Editing a minibinder against a DUF3304 domain-containing protein

The starting design is a 64-residue minibinder that pairs its second strand with a strand of the target and lays a helix across the neighbouring surface. The target is a DUF3304 domain-containing protein from Gammaproteobacteria. All structures and binding effects here are computed predictions, with nothing measured experimentally.

Target sequence: LIQERHGGASIVVHSVIDRPISYVYVNGNMGGNTFAFDGLNSGGSSAGPYRIEGDTVKIEWELDMTEEQEKSGFQFEKHTITLPMPKREKGQDNFYVLFLPDNQVMVRWVGWGIPGMKDVIDTYRTEK

Starting binder: MIKEAKIEIKFDNGEPVFGFRAEDDEEYERKKRELKRMFDRMLENYVKKYGELKVKVEFYEEDD

Folding the sequences together gives this model.
């Protein structure tokens, strides 16, 4: 019999939205922050190790503002979503969180050395 | 030249590591200001959520 046993996990945060994100929690664990997506990258963060378990996962985040957005009258926004926990395979020790337009969030378990959200992020990238 | 910054912070429930790269001095200084605000918001929220701050913040810079 094989029981599901996993080691600790890293939270990896990426974004394709044009707002910075001040903080991210994954089931109450601090996951980091991101800059605004600039058409190529948002930067990234990783945090860990954590236990990230359960049938669902709660993502909490706060939209921040670039200097230009603050001058334009944008405000901080707090958001939360609860999603089904993606299936974790052995060796997948990175929990990727990708922020998408319209307050959508995608989550995946990803192994080491794999560009875990590149397929999705590339659909938002602009050339040069 | 590329400039990099790295921030390590230790919370009771994790040790996040953050960083950014910048291609020139203007981008570097702007990202530092933005990151500082994001961290201020993060720390304020952390204290509100958990009731106290048990965190060390270490900031590292690497110059060309």
């Amino acid at each position: 019999l094989i029981q599901e046993r996993h080691g600790g996990a890293s939270i990896v945060v990426h974004s394709v939205i044009d707002r910075p994100i001040s903080y991210v929690y994954v089931n109450g664990n601090m996951g980091g922050n991101t800059f605004a997506f600039d058409g190529l990258n948002s930067g990234g963060s990783s945090a860990g190790p954590y236990r990230i378990e359960g049938d669902t996962v709660k993502i909490e985040w706060e939209l921040d503002m670039t200097e230009e957005q603050e001058k334009s009258g944008f405000q901080f926004e707090k958001h939360t979503i609860t999603l089904p926990m993606p299936k974790r395979e052995k060796g997948q020790d990175n929990f990727y969180v990708l922020f998408l337009p319209d307050n959508q969030v995608m989550v995946r378990w990803v192994g080491w050395g794999i560009p875990g959200m590149k397929d999705v992020i590339d659909t938002y990238r602009t050339e040069k | 030249m590329i400039k990099e910054a790295k921030i390590e912070i230790k919370f009771d429930n994790g040790e996040p590591v953050f960083g950014f790269r910048a291609e020139d001095d203007e981008e570097y200084e702007r990202k530092k200001r933005e990151l500082k605000r994001m961290f201020d918001r993060m720390l304020e929220n952390y204290v509100k959520k958990y009731g106290e701050l048990k965190v060390k913040v270490e900031f590292y810079e690497e110059d060309d």

Residues belong to the binder unless marked as the target's. Each round edits the parent sequence, the best design so far, and is judged against it.

Problem 1. On the helix, N45 hydrogen-bonds to target Y23 and Y25, while K49 rests on target Y25 and salt-bridges target E60. Statement: N45->S + K49->R would impair recognition of the target. True?

Solution. Not true; predicted recognition improves, and both edits are kept. S45 still touches target Y23 but bonds only to target Y25. R49 preserves the lysine's contacts, and Y46 gains packing against target M30. The smaller serine may let the helix settle, or arginine may suit the aromatic ring better.

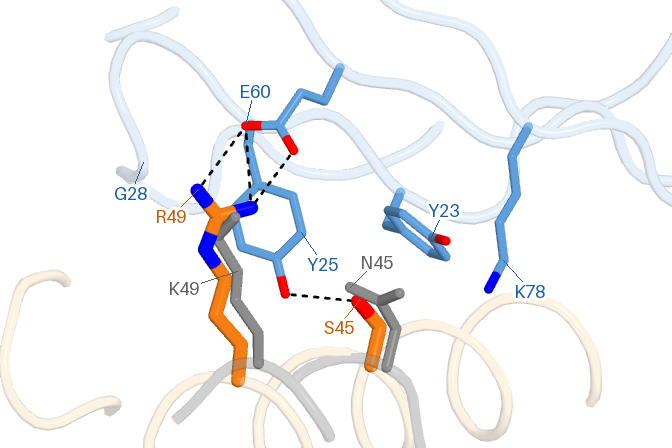
N45->S + K49->R beside target Y23, Y25 and E60, with old side chains gray, new ones orange and target residues blue. Throughout, dashed lines are the polar contacts of just the one model drawn; the text goes by what most predictions agree on, which may be fewer bonds.

Problem 2. E15 makes a backbone hydrogen bond with target G48, F18 lies against target G32, N33 and S45, and K31 touches target F35. R37 salt-bridges target D64 and E70 and bonds to the target's M65 backbone. Is E15->D + F18->Y + K31->S + R37->N an upgrade?

Solution. No, a large predicted downgrade. The binder cannot be placed reliably, so new contacts are unknown. Losing R37's charge beside two acidic residues is a plausible cause.

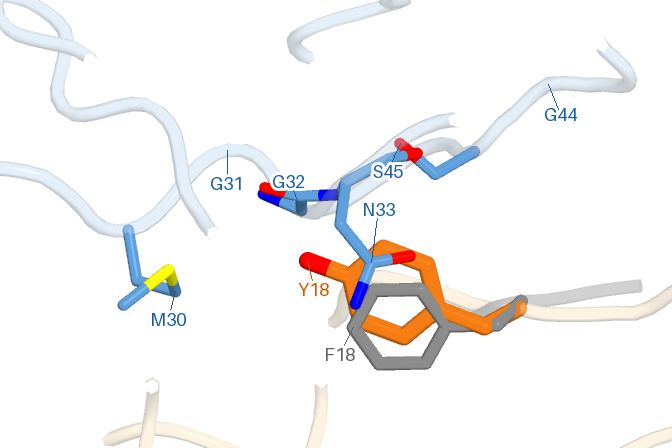
F18->Y, laid onto the parent's pose, near target G32, N33 and S45.

Problem 3. E15 pairs with the target's G48 backbone, and M38 on the helix contacts target S22, N33, T34, F35 and D64. True or false: E15->H + M38->F would cost the binder some of its binding.

Solution. False; predicted binding is retained, and the parent sequence stands. H15 only grazes the target strand, while F38 covers much the same patch, trading target T34 for target P20. One hydrophobic side chain apparently substitutes for another.

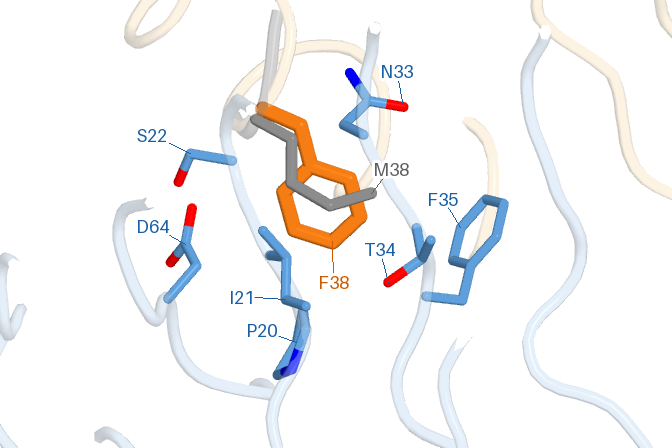
M38->F among target P20, S22, N33, F35 and D64.

Problem 4. V17 pairs with the target's S46 backbone, R33 salt-bridges target E67, and L35 touches target F35. Y46 contacts target M30 and makes a backbone hydrogen bond to target Y25. How would V17->E + R33->H + L35->N + Y46->F change engagement with the target?

Solution. It weakens predicted engagement. E17, N35 and F46 keep their predecessors' contacts, but H33 loses the salt bridge. That loss may contribute, as may placing polar asparagine against the target's F35 ring.

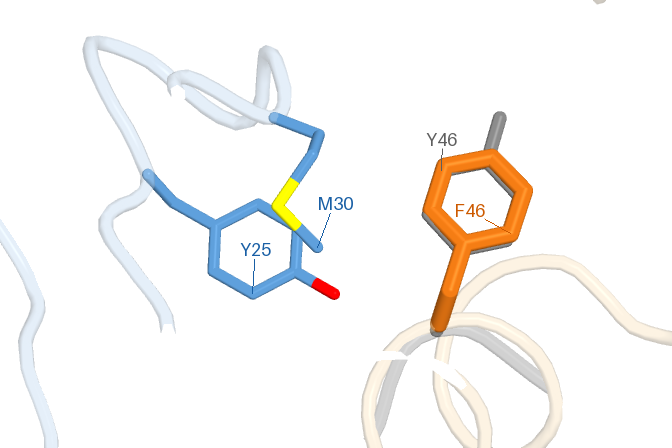
Y46->F beside target Y25 and M30.

Problem 5. V17, K31 and R33 meet target S46, F35 and E67 respectively, and Y46 meets target Y25 and M30. Say whether V17->F + K31->R + R33->V + Y46->Q hurts or helps binding.

Solution. It hurts predicted binding badly, leaving no trustworthy arrangement of the complex. Valine cannot form a salt bridge and glutamine has no ring to offer target M30, but blame cannot be assigned to one edit.

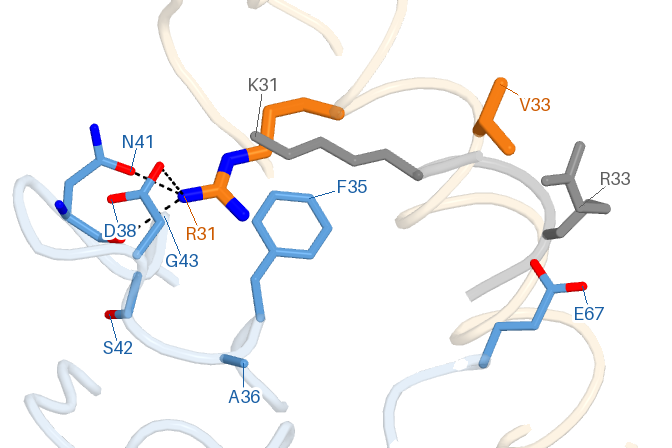
K31->R + R33->V near target F35 and E67.

Problem 6. On the strands, F11 touches target M30 and F20 touches target F35. On the helix, R33 pairs with target E67 and S45 sits against target Y23 and Y25. Statement: F11->I + F20->N + R33->L + S45->D would impair recognition. True?

Solution. True, predicted recognition is severely impaired, and the binder's position becomes uncertain. Removing two rings and a salt bridge while pressing a charge against the target's tyrosines probably costs too much together.

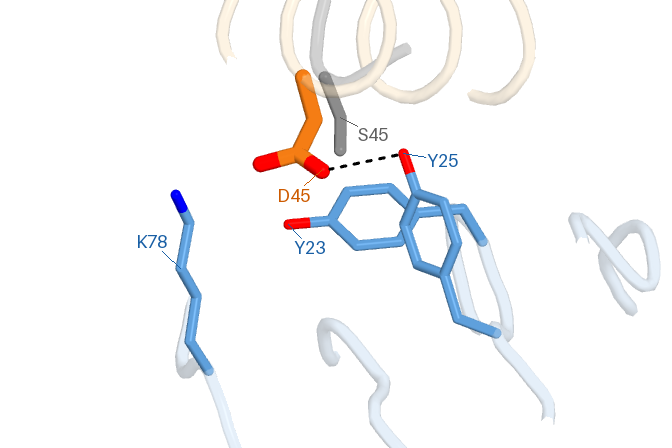
S45->D near target Y23, Y25 and K78.

Problem 7. F11 touches target M30, loop residue N13 skims target N29, P49 and Y50, V17 pairs with target S46, and M38 covers the patch around target N33. Is F11->L + N13->D + V17->I + M38->A an upgrade?

Solution. No, more of a sidegrade in the prediction, and it is not kept. L11, D13 and I17 reproduce the old contacts, while A38 reaches only target S22 and N33. The methionine's broad contact seems dispensable.

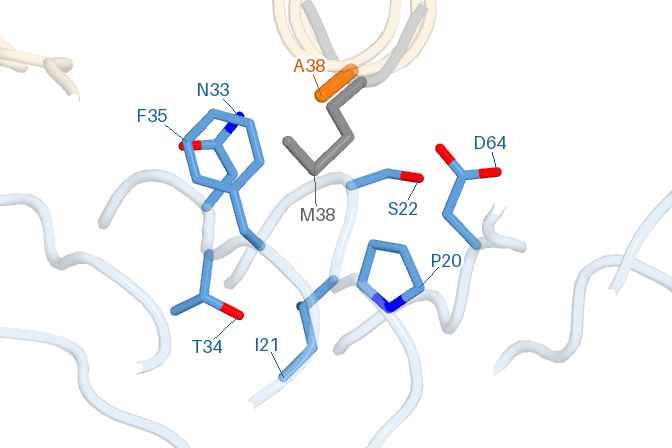
M38->A among target S22, N33, T34, F35 and D64.

Problem 8. G14 lies just within reach of target G48 and Y50, and F18 rests on target G32, N33 and S45. True or false: G14->S + F18->H would cost the binder some of its binding.

Solution. False; modelled binding is retained, with no change of parent sequence. S14 hydrogen-bonds to target Y50 and H18 to target N33. These bonds may only repay the cost of taking polar groups out of water.

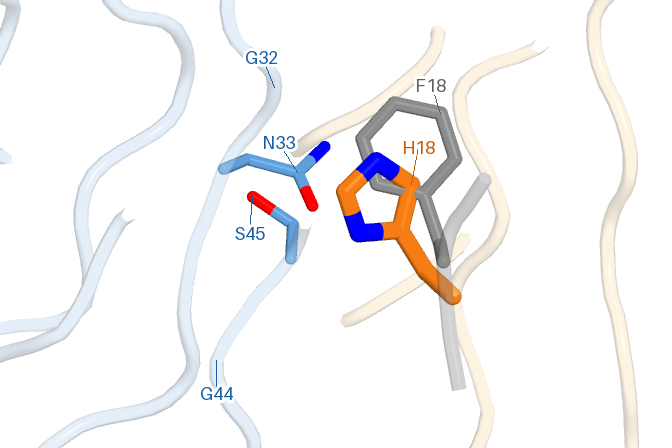
F18->H beside target G32, N33, G44 and S45.

Problem 9. P16, in the pairing strand, touches target A47. How would P16->V change engagement with the target?

Solution. It strengthens predicted engagement and is carried forward. V16 contacts target G32 and A47, while F18 shifts off target G32 and adds target T34, F35 and G44. This lone edit earns the credit, probably because valine favors an extended strand, whereas proline constrains the backbone and lacks an amide hydrogen.

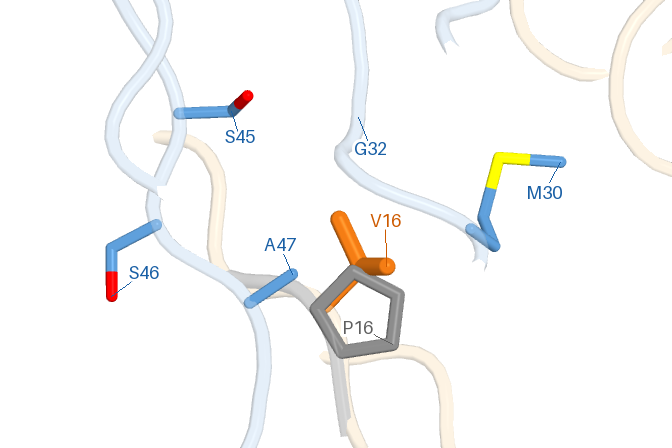
P16->V near target G32, S46 and A47.

Problem 10. F18 spreads from target F35 to target S45, and R37 pairs with target D64 and E70. M42 nestles among target Y23, M30, G32 and N33, and R49 meets target Y25 and E60. Say whether F18->L + R37->G + M42->V + R49->F hurts or helps binding.

Solution. It greatly hurts predicted binding, and no dependable placement emerges. Likely reasons include removing two salt-bridging arginines and putting glycine and valine, both poor helix formers, into the helix.

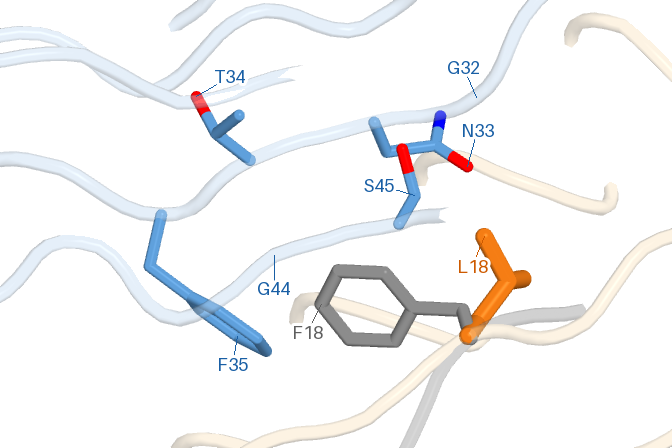
F18->L near target N33, F35, G44 and S45.

Problem 11. K31 and E34 touch target F35. R41 lies against target S22 and F76 and salt-bridges target E62, while S45 bonds to target Y25. Statement: K31->A + E34->Y + R41->V + S45->A would impair recognition. True?

Solution. True, computed recognition falls sharply. Y34 finds target E67, but A31 scarcely reaches target F35, V41 loses the salt bridge and A45 loses the hydrogen bond. R37 also lets go of the target's M65 backbone. The scattered losses probably add up.

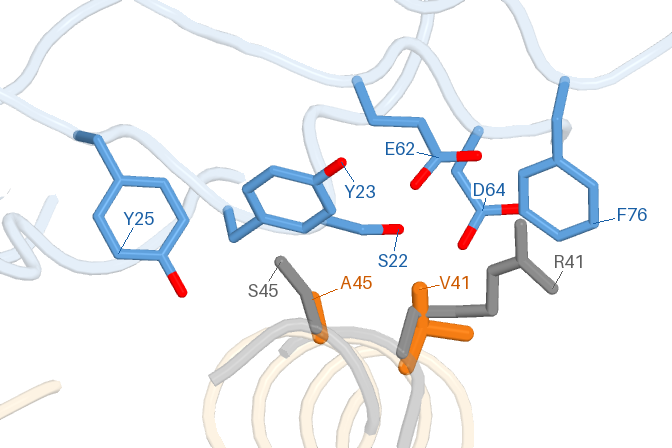
R41->V + S45->A beside target S22, Y23, Y25, E62 and F76.

Problem 12. Loop residues D12 and D24 have no lasting target contact, N13 skims target N29, P49 and Y50, and E15 pairs with target G48. Is D12->P + N13->D + E15->T + D24->S an upgrade?

Solution. Yes, a predicted upgrade, and all four edits join the parent sequence. T15 keeps the backbone bond and the others gain no partners, so contacts do not explain the result. Proline may stiffen the loop, and threonine may steady the strand.

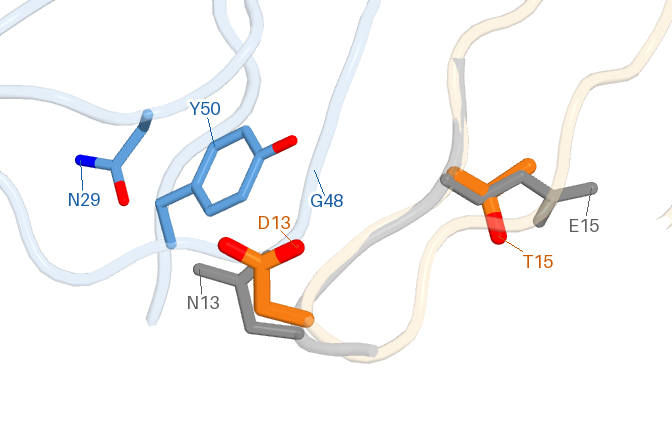
E15->T + N13->D near target N29, G48 and Y50.

Problem 13. T15 and V17 pair with target G48 and S46, L35 touches target F35, and S45 bonds to target Y25. True or false: T15->Q + V17->S + L35->W + S45->M would cost the binder some of its binding.

Solution. True, some predicted binding is lost. The strand pairing survives and W35 still meets target F35, but neither M45 nor Y46 hydrogen-bonds to target Y25. Methionine may crowd that spot, and losing two beta-branched residues may loosen the strand.

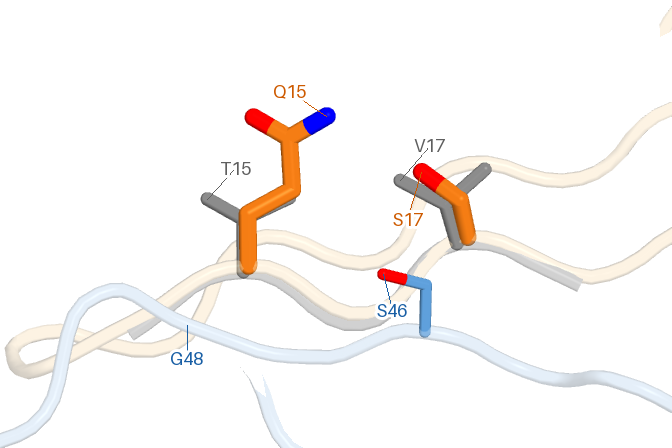
T15->Q + V17->S opposite target S46 and G48.

Problem 14. T15 pairs with target G48, M42 contacts target Y23, M30, G32 and N33, L43 has no regular target partner, and Y50 bonds to the target's G28 backbone. How would T15->V + M42->L + L43->Y + Y50->R change engagement?

Solution. It weakens modelled engagement. V15 and R50 keep the hydrogen bonds and Y43 stays clear, but L42 misses target N33. F11, V16 and F39 also lose packing, suggesting a poorer fit around target M30, G32 and N33.

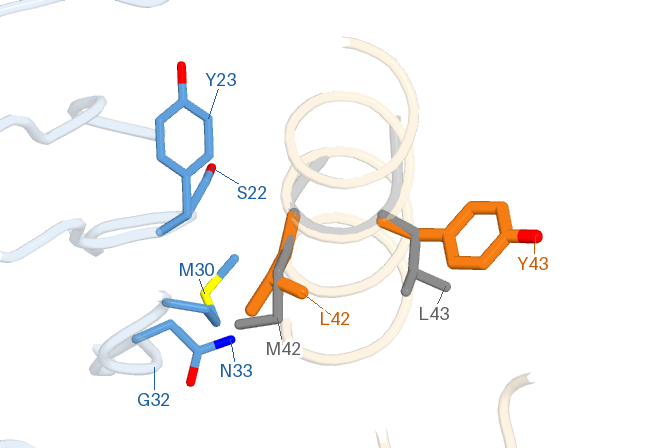
M42->L + L43->Y near target Y23, M30, G32 and N33.

Problem 15. F18 contacts target N33, T34, F35, G44 and S45, and M38 contacts target S22, T34, F35 and D64. L53 in a loop and D64 at the binder's end make no stable target contact. Say whether F18->T + M38->A + L53->V + D64->N hurts or helps binding.

Solution. It helps predicted binding, and all four edits are kept. T18 hydrogen-bonds to target N33, target S45 and the target's G44 backbone, while A38 touches target N33. This polar network is a likely contributor, though no round tests T18 alone.

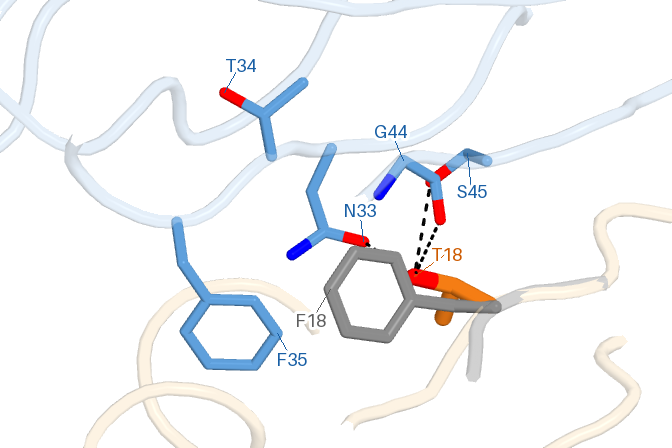
F18->T among target N33, F35, G44 and S45.

Problem 16. V16 touches target G32 and A47, L35 touches target F35, M42 contacts target Y23, M30 and G32, and S45 bonds to target Y25. Statement: V16->L + L35->T + M42->D + S45->L would impair recognition. True?

Solution. True, predicted recognition is heavily impaired. L16 holds its contacts, but T35 and D42 hardly reach the target and L45 loses the hydrogen bond. A short, charged aspartate seems especially ill suited to methionine's largely nonpolar site.

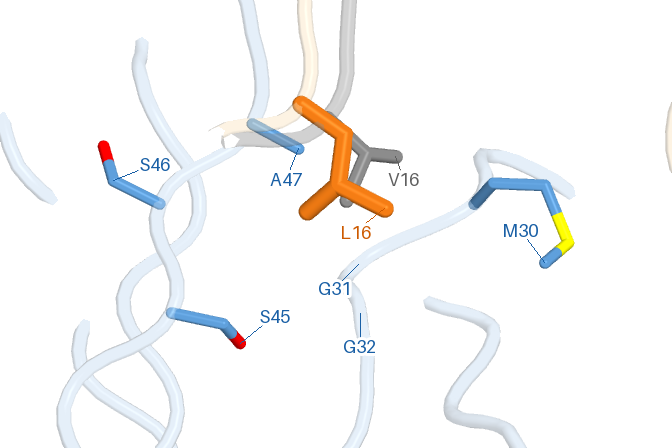
V16->L near target G32, S46 and A47.

Problem 17. F11 rests on target M30, and Y50 bonds to the target's G28 backbone. Is F11->L + Y50->F an upgrade?

Solution. No, a predicted sidegrade, so the parent sequence stays. L11 still touches target M30, while F50, lacking the hydroxyl, loses the bond. That bond appears to matter little.

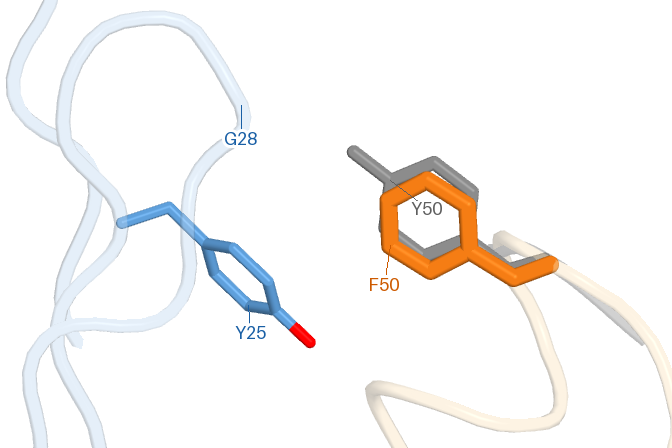
Y50->F beside target Y25 and G28.

Problem 18. R33 salt-bridges target E67 and E34 touches target F35, while K10 and E52 have no consistent target partners. True or false: K10->R + R33->F + E34->Q + E52->N would cost the binder some of its binding.

Solution. False; predicted binding is retained, though the edits are not adopted. R10, F33 and N52 make no lasting contact, but Q34 hydrogen-bonds to target D64 and the target's M65 backbone, perhaps offsetting the lost salt bridge.

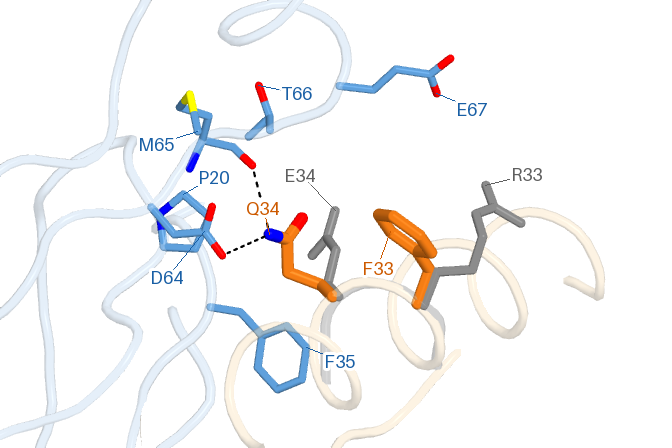
E34->Q + R33->F near target F35, D64, M65 and E67.

The best design comes from round 15, with a confidently modelled interface and a far better predicted standing than the start. It carries D12->P + N13->D + E15->T + P16->V + F18->T + D24->S + M38->A + N45->S + K49->R + L53->V + D64->N.

Final binder: MIKEAKIEIKFPDGTVVTGFRAESDEEYERKKRELKRAFDRMLESYVKRYGEVKVKVEFYEEDN

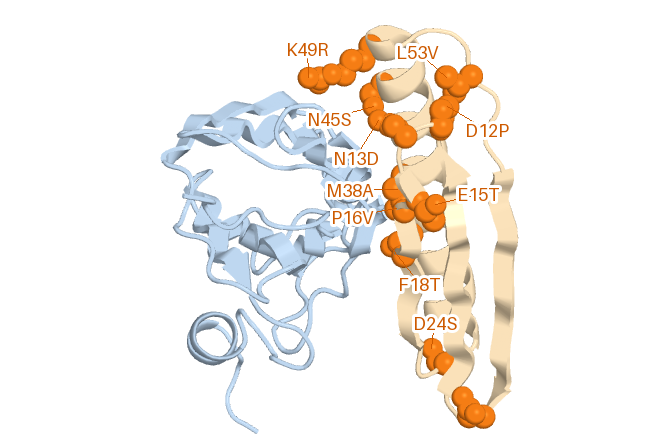
The final complex, with the target pale blue, the binder pale orange and side chains that differ from the start as orange spheres.

The predictions favor a regular strand whose backbone pairs with target G48 and S46 through positions 15 and 17. Beta-branched residues suit this stretch, with valine in place of proline at 16 the best-supported choice. Threonine at 18 fits the polar site formed by target N33, G44 and S45.

Along the helix, they favor arginines at 37, 41 and 49 facing the target's acidic residues, methionine at 42 against target Y23 and M30, and a small hydrogen-bonding serine at 45 beside target Y25. F20 and L35 supply nonpolar cover for target F35, as F11 and Y46 do for target M30. Position 38 accepts alanine or phenylalanine, position 11 accepts leucine, and the R33 salt bridge and Y50 hydroxyl appear expendable in some combinations.

The predictions disfavor designs that strip the charge from 37 or 41, replace M42, put polar residues at 20 or 35, or add bulk or charge at 45. Each of those edits comes bundled with others, so their individual costs remain inferences.